# Design review of a minibinder against a carbamoyl phosphate synthase MGS-like domain

Target, the MGS-like domain of the Leuconostoc citreum carbamoyl phosphate synthase large chain: IKVPQYGNVLFTVADADKAEAINLAKRFNNLGFALFATSGTGAHFAEQNLPVDILDKIAESDNNSVAALRSQRLQVVINTTQADDRAESDGRLIRNAAIENAVPLFTALDTVSAFLDVLESRSFTVNEMK

Starting minibinder, 87 residues: GRRVRLELRLENGVATVTVEDGEAVATFYPLPNPDDPDKIDFDFVVVDVLPDGEDDFESLLFVFDADDNLVFPFLPPEYDYEVRIIN

In silico complex, binder last:
Amino acid sequence: IKVPQYGNVLFTVADADKAEAINLAKRFNNLGFALFATSGTGAHFAEQNLPVDILDKIAESDNNSVAALRSQRLQVVINTTQADDRAESDGRLIRNAAIENAVPLFTALDTVSAFLDVLESRSFTVNEMK
Amino acid sequence: GRRVRLELRLENGVATVTVEDGEAVATFYPLPNPDDPDKIDFDFVVVDVLPDGEDDFESLLFVFDADDNLVFPFLPPEYDYEVRIIN
Repeated sequence: IKVPQYGNVLFTVADADKAEAINLAKRFNNLGFALFATSGTGAHFAEQNLPVDILDKIAESDNNSVAALRSQRLQVVINTTQADDRAESDGRLIRNAAIENAVPLFTALDTVSAFLDVLESRSFTVNEMK
Repeated sequence: GRRVRLELRLENGVATVTVEDGEAVATFYPLPNPDDPDKIDFDFVVVDVLPDGEDDFESLLFVFDADDNLVFPFLPPEYDYEVRIIN
């Protein structure tokens, strides 16, 4: 069974990382991924006119990130940590759910950039090798 | 920085990882050729590691080509990683 190389990517990142995350999200979107985010991250994405679907806090609704992970709706999860206990609390549940459900989890934006470099290079290389 | 030792084993499309003094999980993510989905261009292995006493996972990326050669390791600078890869 092949793992899809397109699909839905969840961003839930610390405030300090949101500016870089926007640039990474644009790169995912250009490759054909749909963007999902938790409310704080999603608000920043929306301010930059990125199309994003908001997933609710785990305690507030069934339309939340853990439910999405358990149902295999998400193909990639990007979560970075901040000192804020509130963001840390939901972030830990999201990280655990990604691991339990075998969804690739990135906790460092440098790693995400490297992942995207390879994806973008493959697409460019294939087109040039004709 | 803190030294983190891990062993990554790849066997029959399954990635497993162990870490000294911590926990780690490997996720295997094959990347098919966009023009021929029966061909795999690369295998991405994302390793999430949580060293003992730390609060947050770190993600490592290992990229292997179709012949199982490691072509790119990305190791974030937070720790001093020592990695043994078994194919």

The site ran from the target helix bearing Arg95 and Ile99, through the loop from Ala102 to Thr107, to a helical face bearing Thr111, Ala114, Phe115, Val118, Leu119 and Arg122. The binder covered this largely nonpolar surface with strands 3 to 6 and nearby loops.

All structures and effects on binding described here were computed, not measured in a laboratory. Each step mutated the parent, meaning the best binder up to that point.

1. P32D and P34Q replaced Pro32 in strand 3, whose backbone hydrogen-bonded to target Arg122, and loop residue Pro34, which touched target Arg122 and Val126. On this prediction, the pair would weaken binding. The variant could not be placed reliably. Lost rigidity at position 32 or added polarity may have been responsible.

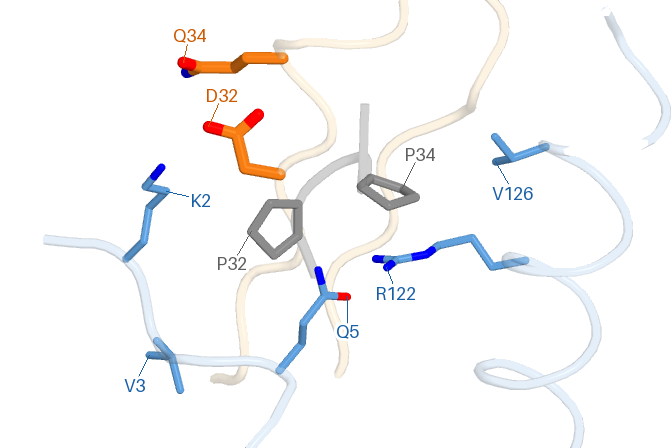
P32D and P34Q overlaid on the parent's pose near target Arg122 and Val126, with old side chains gray, new ones orange and target residues blue. Each close-up shows one of several predicted models, with close polar atoms joined by dashes; the text goes by what most predictions agree on, which may be fewer bonds.

2. V63L lengthened a strand 5 side chain that rested on target Val118. Predicted binding deteriorated, and no dependable pose emerged. Leucine may have been too long for the space, or less suited to the strand than beta-branched valine.

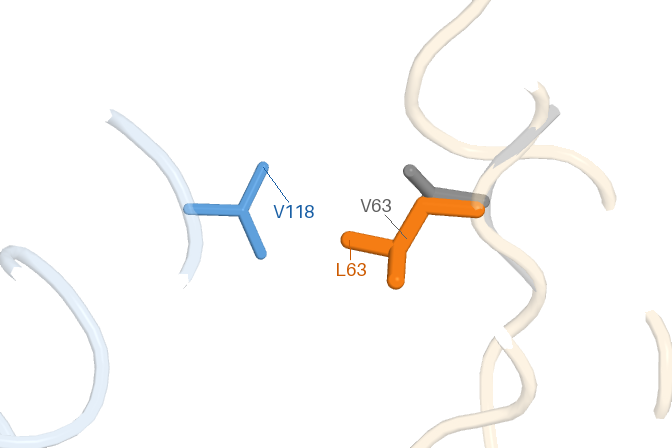
V63L overlaid on the parent's pose beside target Val118.

3. D48V and L61W changed Asp48 in strand 4, which touched target Leu105, and Leu61 in strand 5, which lay on target Ala114 and Phe115. The target was expected to be bound far worse than by the parent. The new contacts were uncertain; tryptophan plausibly crowded the helix, though its effect was not isolated.

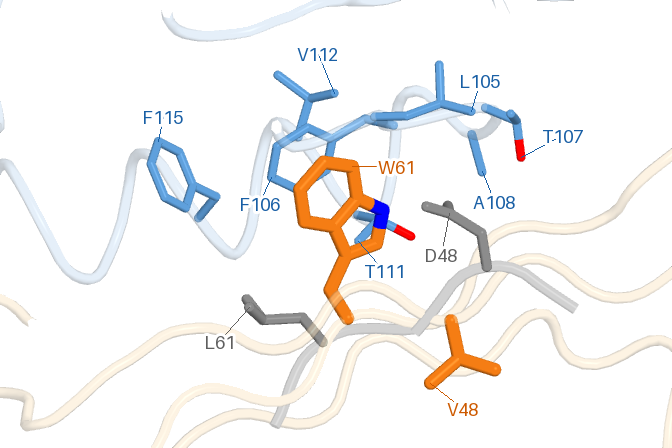
L61W and D48V overlaid on the parent's pose near target Leu105, Thr111 and Phe115.

4. P30Y and S59V altered Pro30 in strand 3, which had no stable contact, and Ser59 in strand 5, which hydrogen-bonded to the backbone of target Leu105 and Thr107. The prediction placed the pair below the parent, without a reliable pose. Valine lacks serine's hydroxyl, a possible cause, although Tyr30 may also have disturbed the sheet.

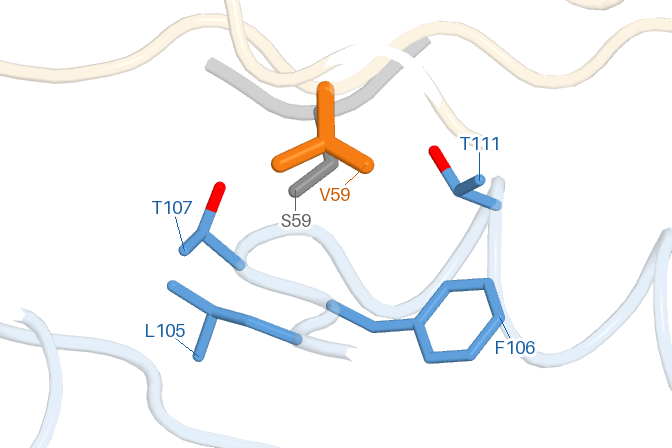
S59V with target Leu105, Phe106, Thr107 and Thr111.

5. L61M exchanged only the leucine on target Ala114 and Phe115. As modelled, it would make binding weaker. The variant's placement was uncertain, but since methionine is also nonpolar, leucine's branched shape probably mattered.

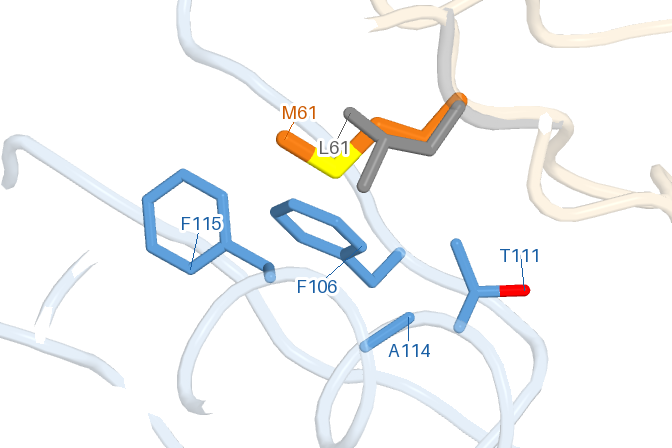
L61M overlaid on the parent's pose near target Ala114 and Phe115.

6. P34L replaced the loop proline beside target Arg122 and Val126. Predicted binding improved, and this variant became the parent. Leu34 touched Arg122, while binder Thr27 and Phe57 gained packing against target Val103 and Thr107, respectively. Binder Asp56 lost its salt bridge to target Arg95. A more flexible but still nonpolar loop may have let the sheet settle better.

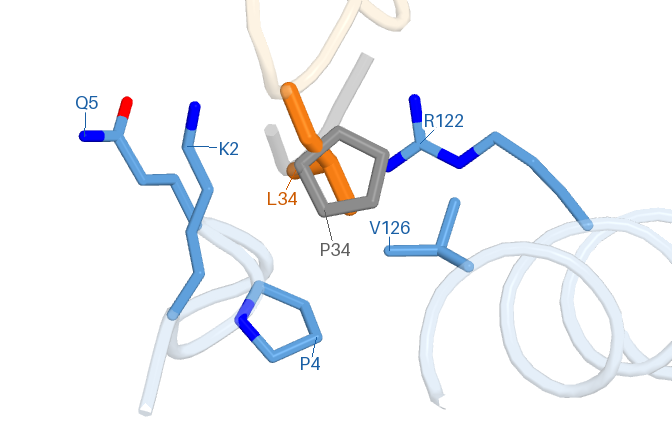
P34L with target Pro4, Arg122 and Val126.

7. Y29F removed the hydroxyl from a strand 3 tyrosine that hydrogen-bonded to the backbone of target Tyr6 and touched target Gln75, Val76, Pro104 and Phe115. The target was predicted to be bound about as well as by the parent, which was kept. Phe29 lay against target Tyr6, Phe33, Val76 and Phe115, suggesting that ring packing mattered more than the hydrogen bond.

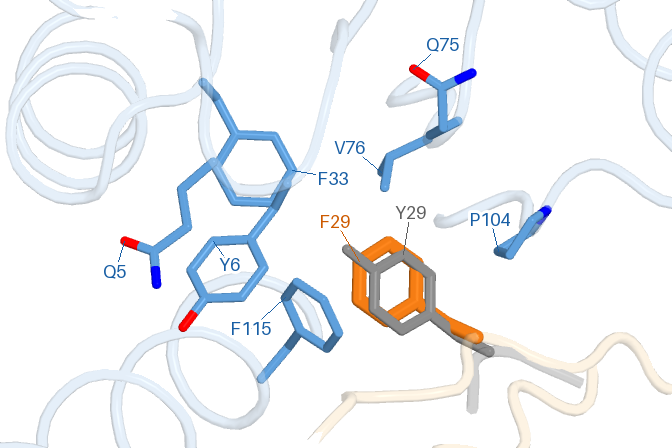
Y29F among target Tyr6, Phe33, Val76 and Phe115.

8. S59I and L61T changed the serine bonded to the target loop around Thr107 and the leucine on target Ala114 and Phe115. The computation put the pair far below the parent and gave no trustworthy pose. Isoleucine cannot form side-chain hydrogen bonds, and threonine offers less nonpolar surface than leucine, so either could have contributed.

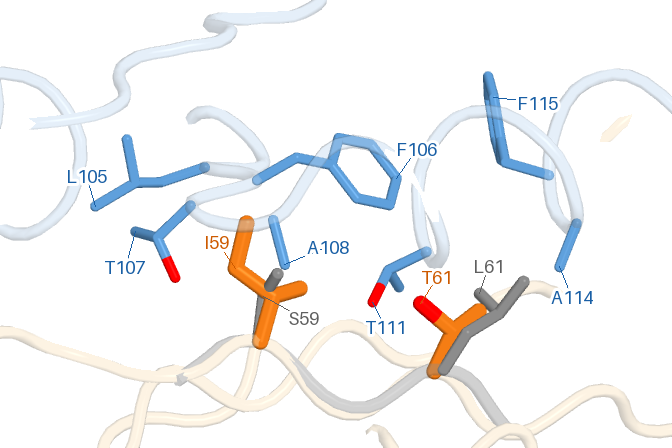
S59I and L61T overlaid on the parent's pose near target Thr107, Ala114 and Phe115.

9. P32Q and V46Y replaced the proline bonded to target Arg122 and the strand 4 valine against target Phe106. On this prediction, binding would be far weaker. The contacts were unresolved; tyrosine may have been too bulky beside the target loop, or glutamine may have loosened strand 3.

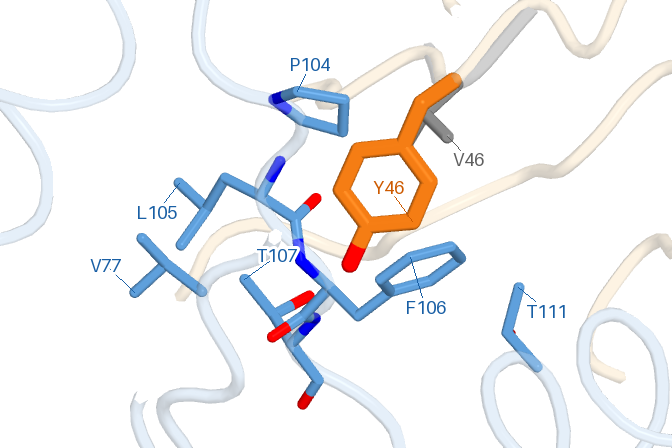
V46Y overlaid on the parent's pose near target Pro104 and Phe106.

10. V46L and L61Y enlarged the valine on target Phe106 and the leucine on target Ala114 and Phe115. Modelled binding deteriorated sharply, leaving no credible pose. As in step 3, the middle of the sheet seemed to have little room for added bulk.

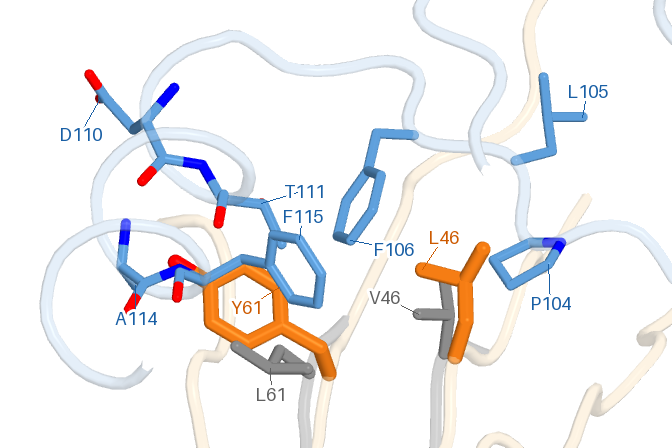
L61Y and V46L overlaid on the parent's pose near target Phe106, Ala114 and Phe115.

11. Y29Q and F44V removed two rings that met target Phe115; Phe44, in strand 4, also reached target Val118 and Leu119. The target was expected to be bound far worse than by the parent. Gln29 retained only target Pro104, and Val44 only Phe115, so poorer coverage of the nonpolar face was the likely cause.

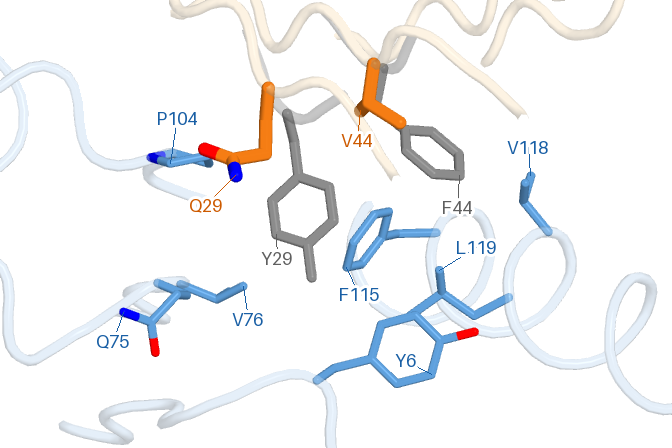
Y29Q and F44V with target Pro104, Phe115, Val118 and Leu119.

12. P32A and L60E changed the proline bonded to target Arg122 and a strand 5 leucine that grazed target Thr111. The prediction placed the pair far below the parent. The binder adopted a different pose, in which Ala32 had no lasting contact and Glu60 only brushed Arg122. Losing the proline or adding charge to the sheet may have unsettled the original arrangement.

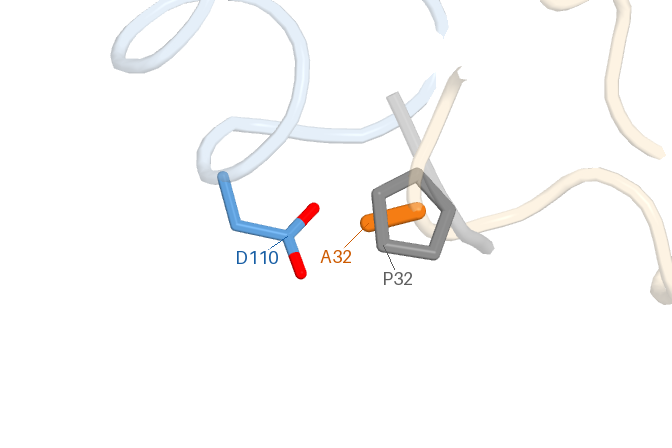
P32A near target Asp110, with the parent overlaid on the variant's pose.

13. F57Y and F72Y added hydroxyls to loop residue Phe57, which touched and backbone-bonded to target Thr107, and to Phe72 in strand 6, which touched target Ala114. On this prediction, binding would be far stronger, and both were carried forward. Tyr57 kept the backbone bond and lay against target Ile99, while Tyr72 reached target Val118 as well as Ala114. Binder Asp56 regained its salt bridge to target Arg95, and binder Ser59 its bond to target Leu105. Tyrosine may suit these partly exposed edges by pairing a ring with a polar tip, but neither mutation was tested alone.

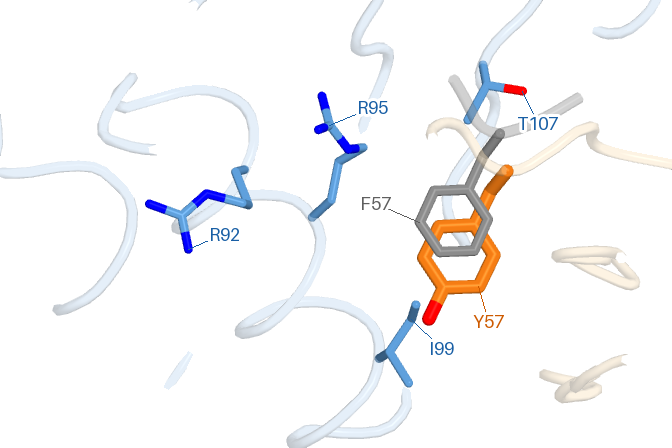
F57Y with target Arg92, Arg95, Ile99 and Thr107.

14. S59T added a methyl group to the serine bonded to target Leu105, Thr107 and Thr111. Predicted binding persisted roughly unchanged, so the parent stayed. Thr59 still hydrogen-bonded to those residues, supporting the inference that the hydroxyl was the useful feature.

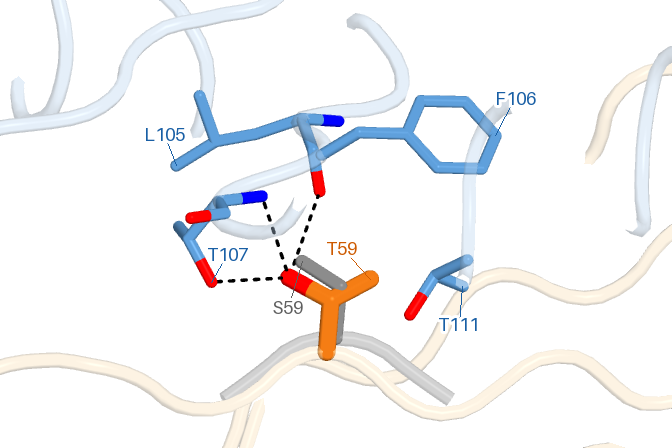
S59T with target Leu105, Phe106, Thr107 and Thr111.

15. V25W and D48Y put large rings in place of Val25 in strand 3, on target Ile99, and Asp48, on target Leu105. The target was predicted to be bound worse than by the parent. Both rings touched Ile99, and Tyr48 hydrogen-bonded to the Leu105 backbone, but the binder shifted and its Thr27 lost target Ala102, Val103 and Pro104. The bulk may have levered strand 3 out of position.

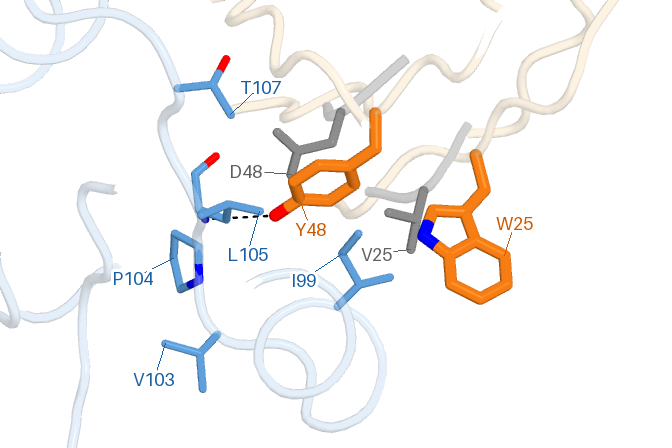
D48Y and V25W with target Ile99, Pro104 and Leu105.

16. I40P changed a loop residue with no persistent target contact. The computation put it far below the parent. Pro40 made no lasting contact either; binder Leu34 lost target Arg122, and binder Asp55 gained a salt bridge to target Arg86. These contacts did not explain so large a drop, though proline may have strained the binder's backbone.

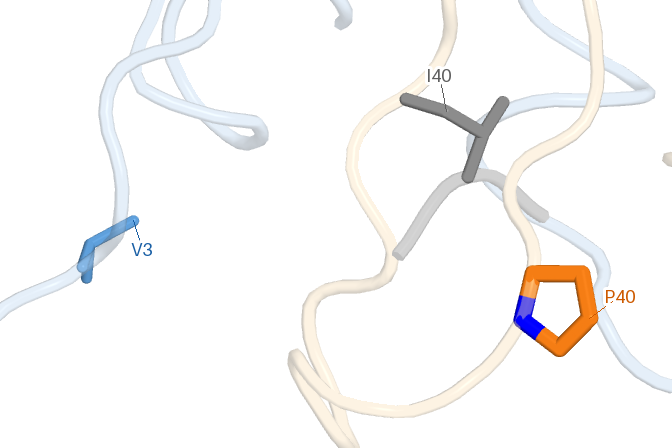
I40P with target Val3.

17. F28V and F42L shrank Phe28 in strand 3, which grazed target Pro104, and Phe42 in strand 4, which rested on target Val118. As modelled, the pair would make binding stronger, and the variant became the parent. Val28 still only skimmed Pro104, and Leu42 lay against target Arg122. Binder Pro32 and Leu34 lost their contacts with that arginine, and the salt bridge to target Arg95 disappeared. The contacts offered no clear reason for the gain.

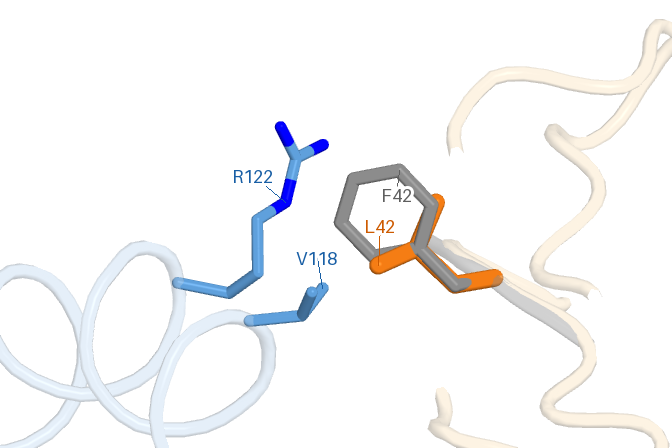
F42L with target Val118 and Arg122.

18. Y29W and L42M replaced the tyrosine among target Tyr6, Phe33, Gln75, Val76 and Phe115, and the leucine on target Arg122. Predicted binding stayed about the same, and the parent was retained. Trp29 touched Tyr6, Phe33, Phe115 and target Leu119 without the hydrogen bond, while Met42 stayed on Arg122. Both positions apparently tolerated related side chains.

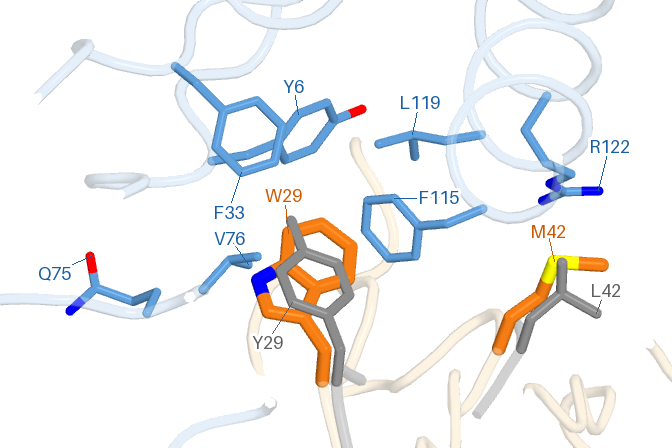
Y29W and L42M with target Tyr6, Phe33, Phe115, Leu119 and Arg122.

The best design came from step 17 and carried F28V, P34L, F42L, F57Y and F72Y. Its predicted binding was far better than that of the start, and its interface was modelled with confidence.

Final sequence: GRRVRLELRLENGVATVTVEDGEAVATVYPLPNLDDPDKIDLDFVVVDVLPDGEDDYESLLFVFDADDNLVYPFLPPEYDYEVRIIN

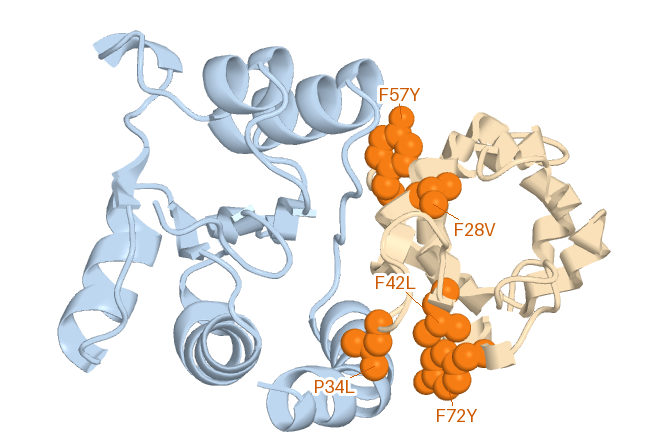
The final complex, with the target pale blue, the binder pale orange and side chains that differ from the start as orange spheres.

The predictions favored a closely fitted nonpolar sheet over target Phe106, Ala114, Phe115 and Val118, supplied by binder Phe44, Val46, Leu61 and Val63. Binder position 29 suited an aromatic ring, and position 59 a small hydroxyl side chain bonding to the target loop's backbone. Around this core, they favored Leu34, the Tyr57 and Tyr72 pair, and Val28 together with Leu42. A salt bridge to target Arg95 appeared dispensable.

They disfavored even conservative changes at binder positions 61 and 63, as well as proline at 40. On the less direct evidence of paired mutations, they also argued against added bulk at 25, 46 or 48, removing the rings at 29 and 44, losing the hydroxyl at 59, and replacing Pro32.